Client: What surface does this minibinder cover on its target, a winged helix-turn-helix domain-containing protein?

Target sequence: MDSQSEQILKYLQAGNALTPLEALRKFNCLRLGARIYDLRQQGYVINSLIIKDDISGKRYARYSLVSLN

Starting binder: MLEEIIKRAKRIIKNLKTAKQPEEKAADLADVITEILVEKGLEDLMDEVDDRVYDIIGDFLDDALAGKASKKSLKETAEKLLNIVKEIEEAN

The two are predicted to dock like this:
């Protein structure tokens, strides 16, 4: 797991949700969806929800970690 | 592995209209399309593909929330999304 994916995982484990813009600003992560795929391959259960940006009207994913059993 | 991911995408598209929370199923589909891109080594296409996928899904969700979704609009949405999956499948 690379450093960027570790930072994202720790942020999610703290109970935070994360969007692509936040990932770019906080972690210099350009392709959050691919990093979420990497984390899911490692067994993490991550939900996603499509939301709409009120200003641009564009839609994108918002990710959050689901507690492990 | 890639064939199973593509089958999942096609199944999600078929079930989109019957979902109680179509925005959740649409998010699942976007995630599966990302899986296909990563598995084929096509991450460089994510910006373009995501724009298309989220626009298509967003237009359908806007119609559904406005009470304007129809069987025809769902079929058109599903056809557009299946074409994206086929384009990715044929890449290489």
């Amino acid at each position: 797991m690379d450093s960027q994916s570790e930072q994202i995982l720790k942020y999610l484990q703290a109970g935070n949700a994360l969007t692509p813009l936040e990932a770019l600003r906080k972690f210099n992560c350009l392709r959050l969806g691919a990093r979420i795929y990497d984390l899911r391959q490692q067994g993490y259960v991550i939900n996603s929800l499509i939301i709409k940006d009120d200003i641009s009207g564009k839609r994108y994913a918002r990710y959050s970690l689901v507690s492990l059993n | 592995m890639l064939e199973e991911i593509i089958k999942r995408a096609k199944r999600i598209i078929k079930n989109l209209k019957t979902a109680k929370q179509p925005e959740e199923k649409a998010a699942d589909l976007a995630d599966v399309i990302t899986e296909i891109l990563v598995e084929k080594g096509l991450e460089d296409l994510m910006d373009e593909v995501d724009d298309r996928v989220y626009d298509i899904i967003g237009d359908f969700l806007d119609d559904a929330l406005a009470g304007k979704a129809s069987k025809k609009s769902l079929k058109e949405t599903a056809e557009k999304l299946l074409n994206i999956v086929k384009e990715i499948e044929e890449a290489n």

Consultant: It covers a target helix, the loop leading into it and the neighbouring strands, a surface mixing positive charges with nonpolar patches. The 92-residue binder lays its second and third helices across it. All structures and binding effects here are computed, and confirming them would take experiments.

Client: What does D31G do in the binder's second helix?

Consultant: This candidate is predicted to bind far worse than the start. Asp31 forms a salt bridge with target Arg40 and a hydrogen bond with target Ser48. Glycine can make neither and tends to loosen helices, which may explain why no reliable complex emerges.

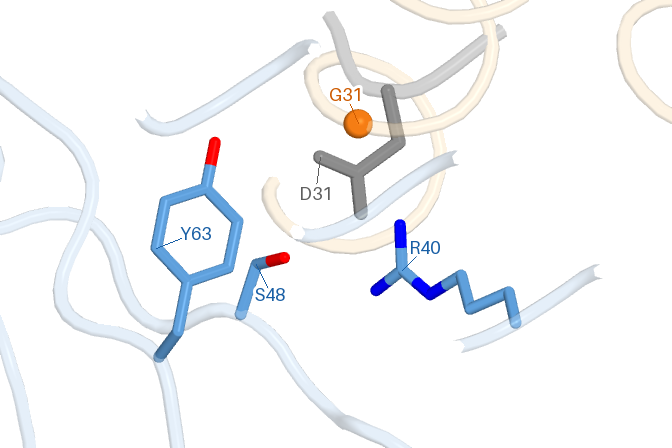
D31G near target Arg40, Ser48 and Tyr63, with the old side chain gray, the new one orange and target residues blue. Only one of the repeated predictions is pictured each time, with dashes for its possible hydrogen bonds; the text follows the consensus of the predictions, so the two can differ.

Client: And M46A, in the third helix?

Consultant: Predicted binding is much worse. Binder Met46 rests against target Arg31, Gly33 and Ala34, where the loop meets the helix. Alanine is much shorter, but the binder's placement becomes uncertain, so lost packing cannot be established as the cause.

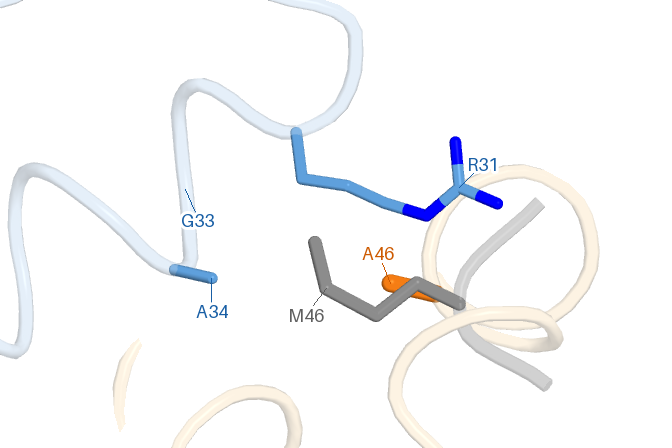
M46A beside target Arg31, Gly33 and Ala34.

Client: How does E43Q fare, a turn earlier?

Consultant: It is predicted to bind far worse. Binder Glu43 lies against target Ala34 and pairs with target Arg35. Glutamine has a similar shape but no charge, and yields no dependable pose, suggesting that the salt bridge matters.

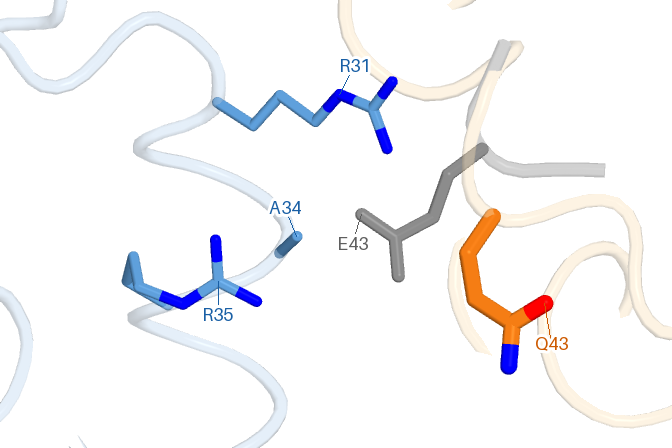
E43Q with target Arg31, Ala34 and Arg35.

Client: What about D50E, also in the third helix?

Consultant: This one is predicted to bind better, and becomes the best design so far. Binder Asp50 has no consistent contact with the target, while the longer glutamate just grazes target Gly33. That explains little, though glutamate's greater preference for helices may help.

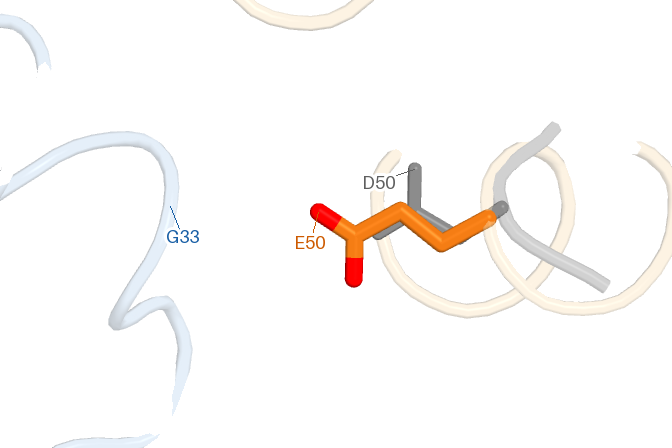
D50E near target Gly33.

Client: With Glu50 carried forward, what does M46W do?

Consultant: The candidate is predicted to bind much worse. Methionine's flexible fit against target Arg31, Gly33 and Ala34 gives way to an uncertain pose. A rigid, bulky indole may be hard to accommodate so near the target's backbone.

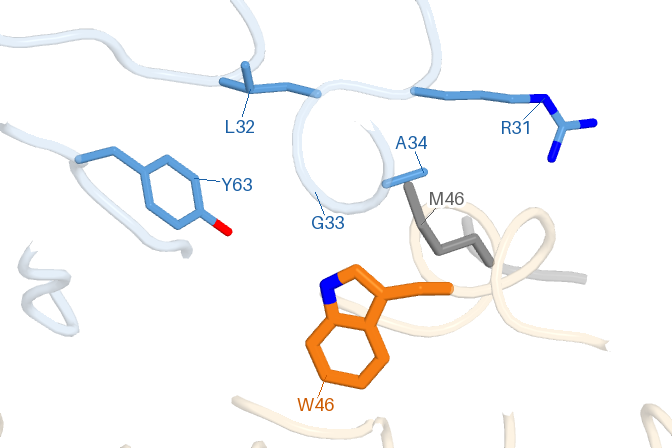
M46W among target Arg31, Leu32, Gly33, Ala34 and Tyr63.

Client: And G58Y, further along the third helix?

Consultant: It is predicted to bind far worse than the best design so far. Binder Gly58 only brushes target Arg59, and with tyrosine there is no convincing complex. Perhaps there is too little room for a ring.

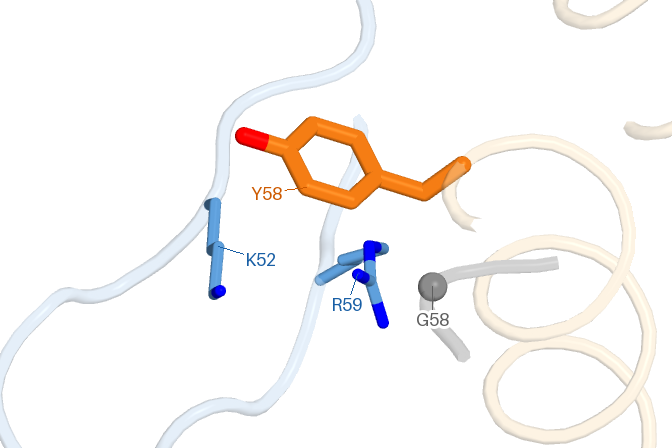
G58Y near target Lys52 and Arg59.

Client: How does D31S compare?

Consultant: Binding is expected to be far worse, and the binder cannot be placed reliably. Serine can form hydrogen bonds, but it is short and neutral. As with glycine, the likely problem is losing the carboxylate that engages target Arg40 and Ser48.

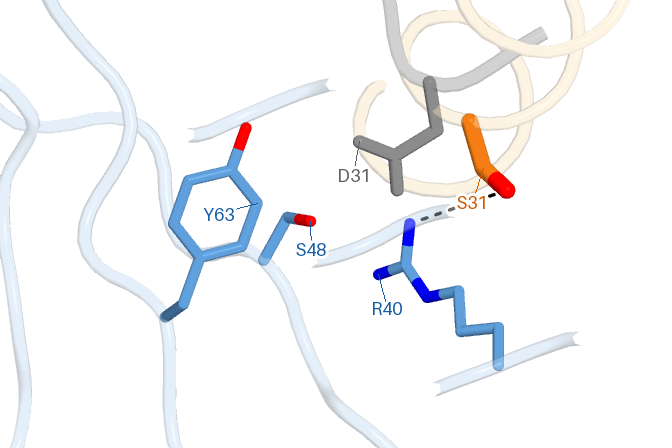
D31S with target Arg40, Ser48 and Tyr63.

Client: What happens with M46G?

Consultant: It is predicted to bind about as well as the best design so far, which keeps Met46. Glycine gives up the packing against target Arg31, Gly33 and Ala34 and makes no lasting contact. That packing therefore looks dispensable here. The contacts do not explain why alanine fares so differently, although that candidate also lacks D50E.

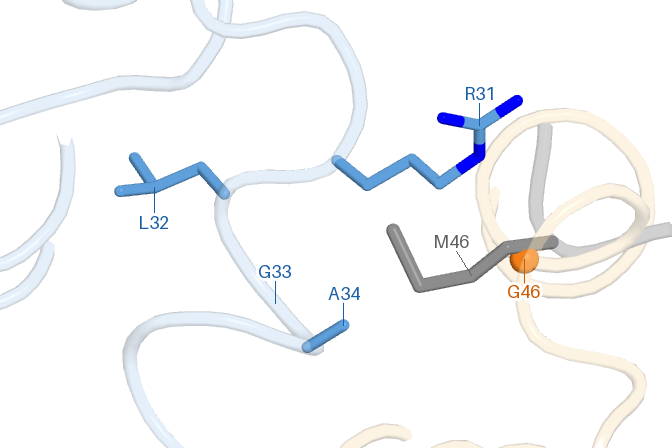
M46G beside target Arg31, Leu32, Gly33 and Ala34.

Client: What of E39D, in the second helix?

Consultant: The prediction is for much worse binding. Binder Glu39 both leans on target Tyr37 and hydrogen-bonds to it. Aspartate keeps the charge but is a carbon shorter, and the pose becomes doubtful, so reach probably matters.

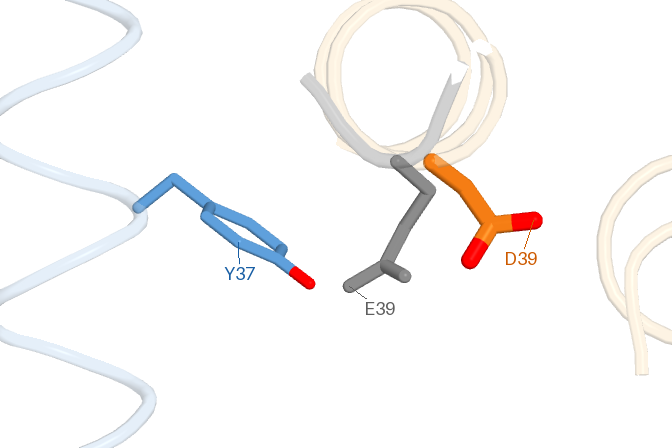
E39D next to target Tyr37.

Client: And Y54K, in the third helix?

Consultant: That candidate is predicted to bind far worse. Binder Tyr54 spreads over target Ile50, Arg59, Tyr60 and Ala61 on the strands. Lysine gives no trustworthy pose, plausibly because it removes a broad ring and brings positive charge to an already positive patch.

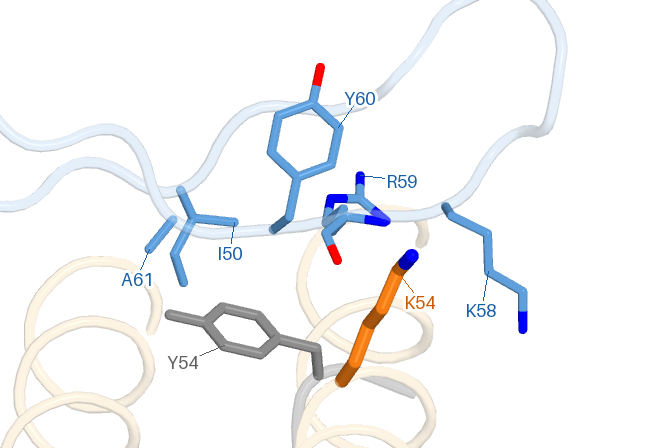
Y54K laid onto the earlier design's pose, with target Ile50, Lys58, Arg59, Tyr60 and Ala61.

Client: Back in the second helix, what does E35L do?

Consultant: It makes predicted binding much worse. Binder Glu35 sits against target Tyr37. Leucine might seem a natural partner for an aromatic ring, yet no clear arrangement is found. Its branched shape may fit poorly.

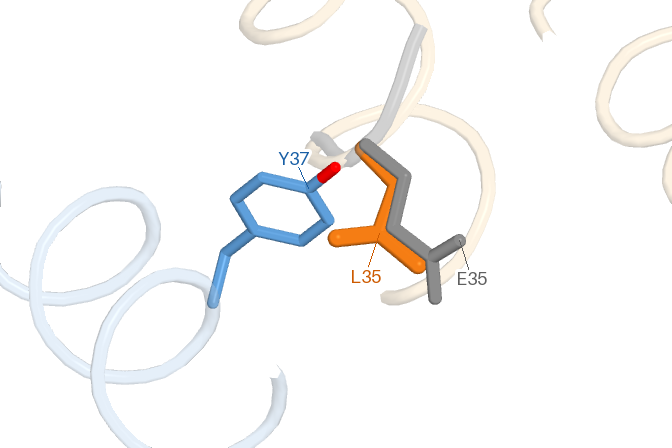
E35L laid onto the earlier design's pose, beside target Tyr37.

Client: How about A26L, earlier in that helix?

Consultant: It is predicted to bind better, so Leu26 joins Glu50 in the best design so far. Alanine and leucine both only skim target Ile50, leaving the gain unexplained by the contacts.

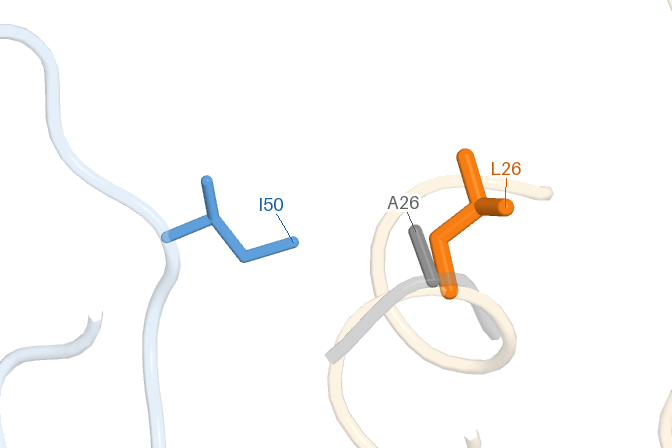
A26L near target Ile50.

Client: On that design, what does E35A give?

Consultant: Better predicted binding, and the change is kept. Binder Ala35 still touches target Tyr37, as glutamate does. A small, helix-favoring side chain may suit a close approach to the ring without burying a charge. Given leucine's result, albeit without A26L, being nonpolar seems insufficient.

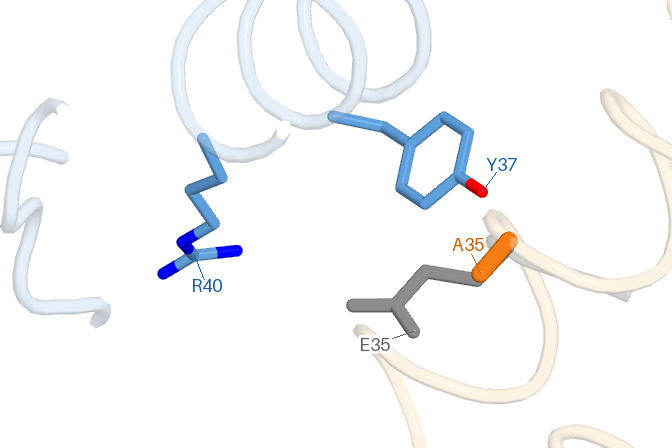
E35A with target Tyr37 and Arg40.

Client: What about D62L, late in the third helix?

Consultant: This candidate is predicted to bind far worse. Binder Asp62 forms salt bridges with target Lys52 and Arg59, whereas leucine scarcely reaches that arginine. The backbone of binder Gly58 gains a hydrogen bond to target Arg59, apparently too little to replace the charge pairing.

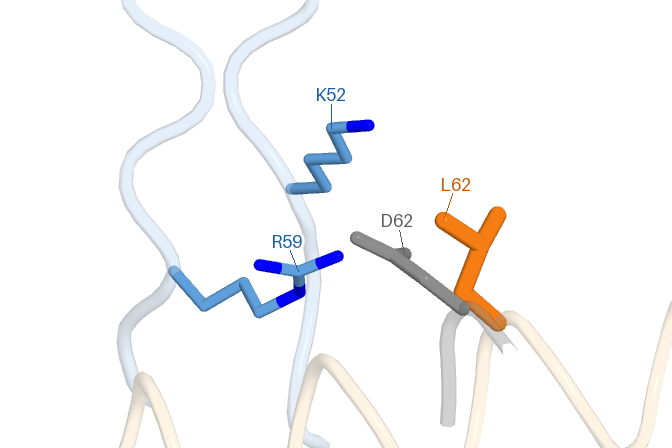
D62L beside target Lys52 and Arg59.

Client: And A27F, in the second helix?

Consultant: Much worse binding is predicted. Binder Ala27 nestles against target Ile50, and phenylalanine leaves the pose unresolved. The large ring probably crowds the spot where this helix meets the target's strand.

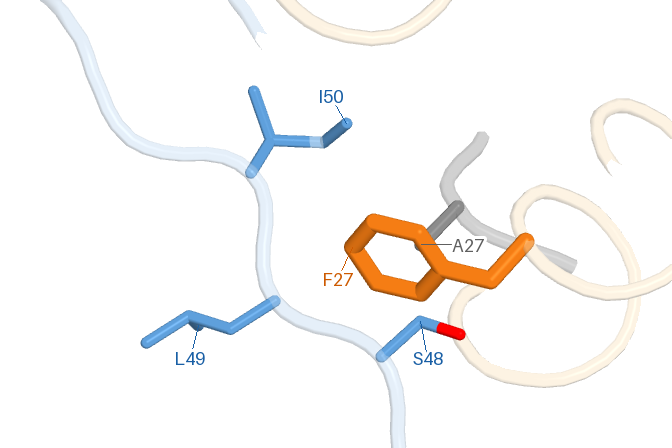
A27F with target Ser48, Leu49 and Ile50.

Client: What does A27S do there?

Consultant: Predicted binding is essentially unchanged, so Ala27 stays. Serine keeps the contact with target Ile50 and adds a hydrogen bond to the backbone of target Ser48. It seems small enough to fit, but the new bond may only repay the cost of taking its hydroxyl out of water.

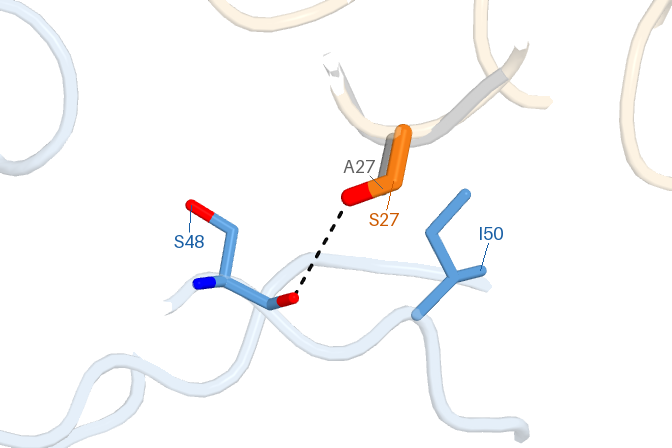
A27S next to target Ser48 and Ile50.

Client: How does D62P fare?

Consultant: It is predicted to bind far worse, with no credible placement on the target. Like leucine, proline cannot reproduce aspartate's salt bridges to target Lys52 and Arg59. It also lacks a backbone amide hydrogen and may distort the binder's helix.

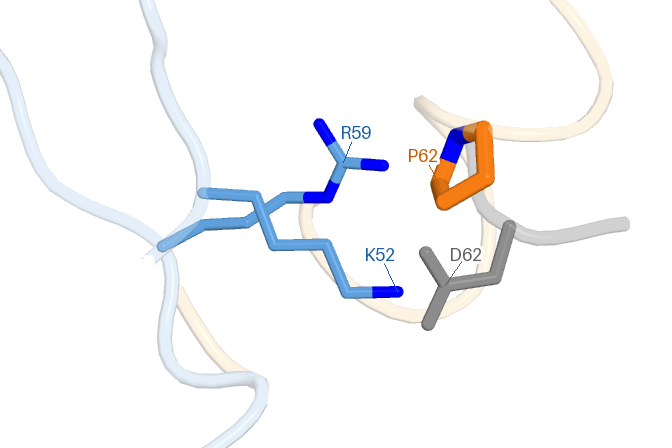
D62P laid onto the earlier design's pose, near target Lys52 and Arg59.

Client: And Y54H?

Consultant: The candidate is expected to bind much worse. Histidine still meets target Ile50, Arg59 and Tyr60, as tyrosine does, and binder Asp31 gains packing against target Arg40. However, binder Ala27 loses its packing with target Ile50, as does binder Leu61 with target Arg59. The smaller, more polar ring may seat the binder less well across the strands.

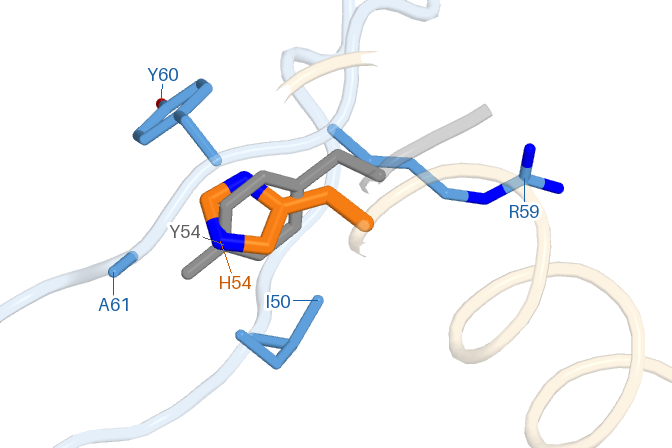
Y54H among target Ile50, Arg59, Tyr60 and Ala61.

Client: What is the effect of E43W?

Consultant: It is predicted to bind worse. Tryptophan retains glutamate's backbone hydrogen bond and packing with target Arg31, but loses the contact with target Ala34 and the salt bridge to target Arg35. Elsewhere, binder Tyr54 picks up target Ala61, while binder Met46 slips off target Gly33. As with glutamine, the result points to a preference for negative charge.

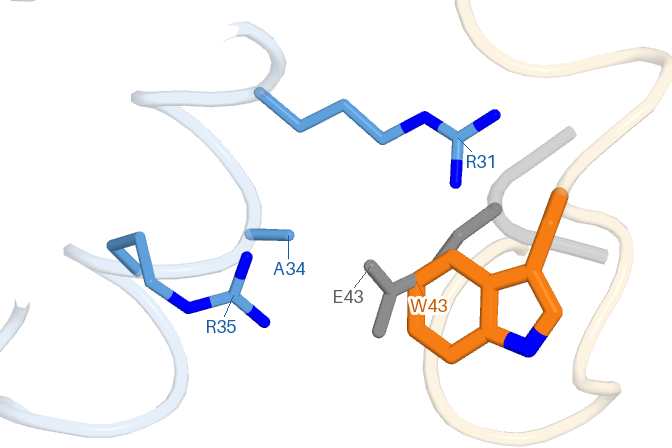
E43W with target Arg31, Ala34 and Arg35.

Client: Which design comes out best overall?

Consultant: The one carrying A26L+E35A+D50E, which is predicted to bind far better than the start and has a confidently modelled interface.

Its sequence: MLEEIIKRAKRIIKNLKTAKQPEEKLADLADVITAILVEKGLEDLMDEVEDRVYDIIGDFLDDALAGKASKKSLKETAEKLLNIVKEIEEAN

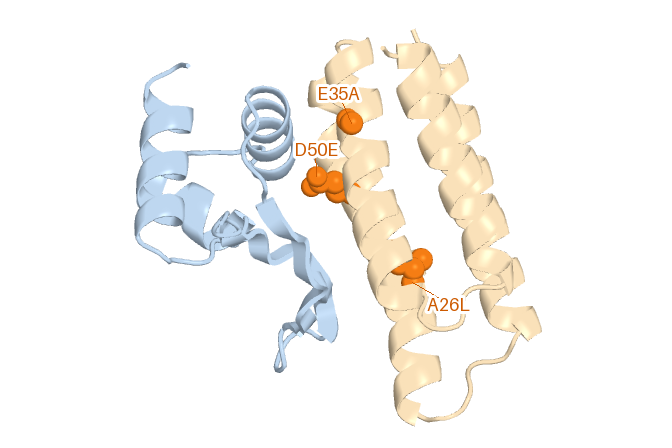
The whole final complex, with the target pale blue, the binder pale orange and the side chains changed by A26L+E35A+D50E as orange spheres.

Client: So what does this target want from a binder?

Consultant: The predictions favor acidic side chains facing its positive ones: binder Asp31 at target Arg40, binder Glu43 at target Arg35, and binder Asp62 at target Lys52 and Arg59. Binder Asp51 and Asp55 also pair with target Lys58 in the final model, though no candidate tests them.

They also favor binder Tyr54 lying across the strands, and binder Glu39 reaching target Tyr37 with a small Ala35 alongside. Binder position 27 suits alanine or serine. Leu26 and Glu50 help the binder's predicted binding for less obvious reasons, and its position 46 accepts methionine or glycine without following a simple size rule.

They argue against neutralizing the tested salt bridges, shortening binder Glu39, or exchanging binder Tyr54 for lysine or histidine. Also to be avoided in the binder are leucine at 35, proline at 62 and large aromatic rings at 27, 46 or 58.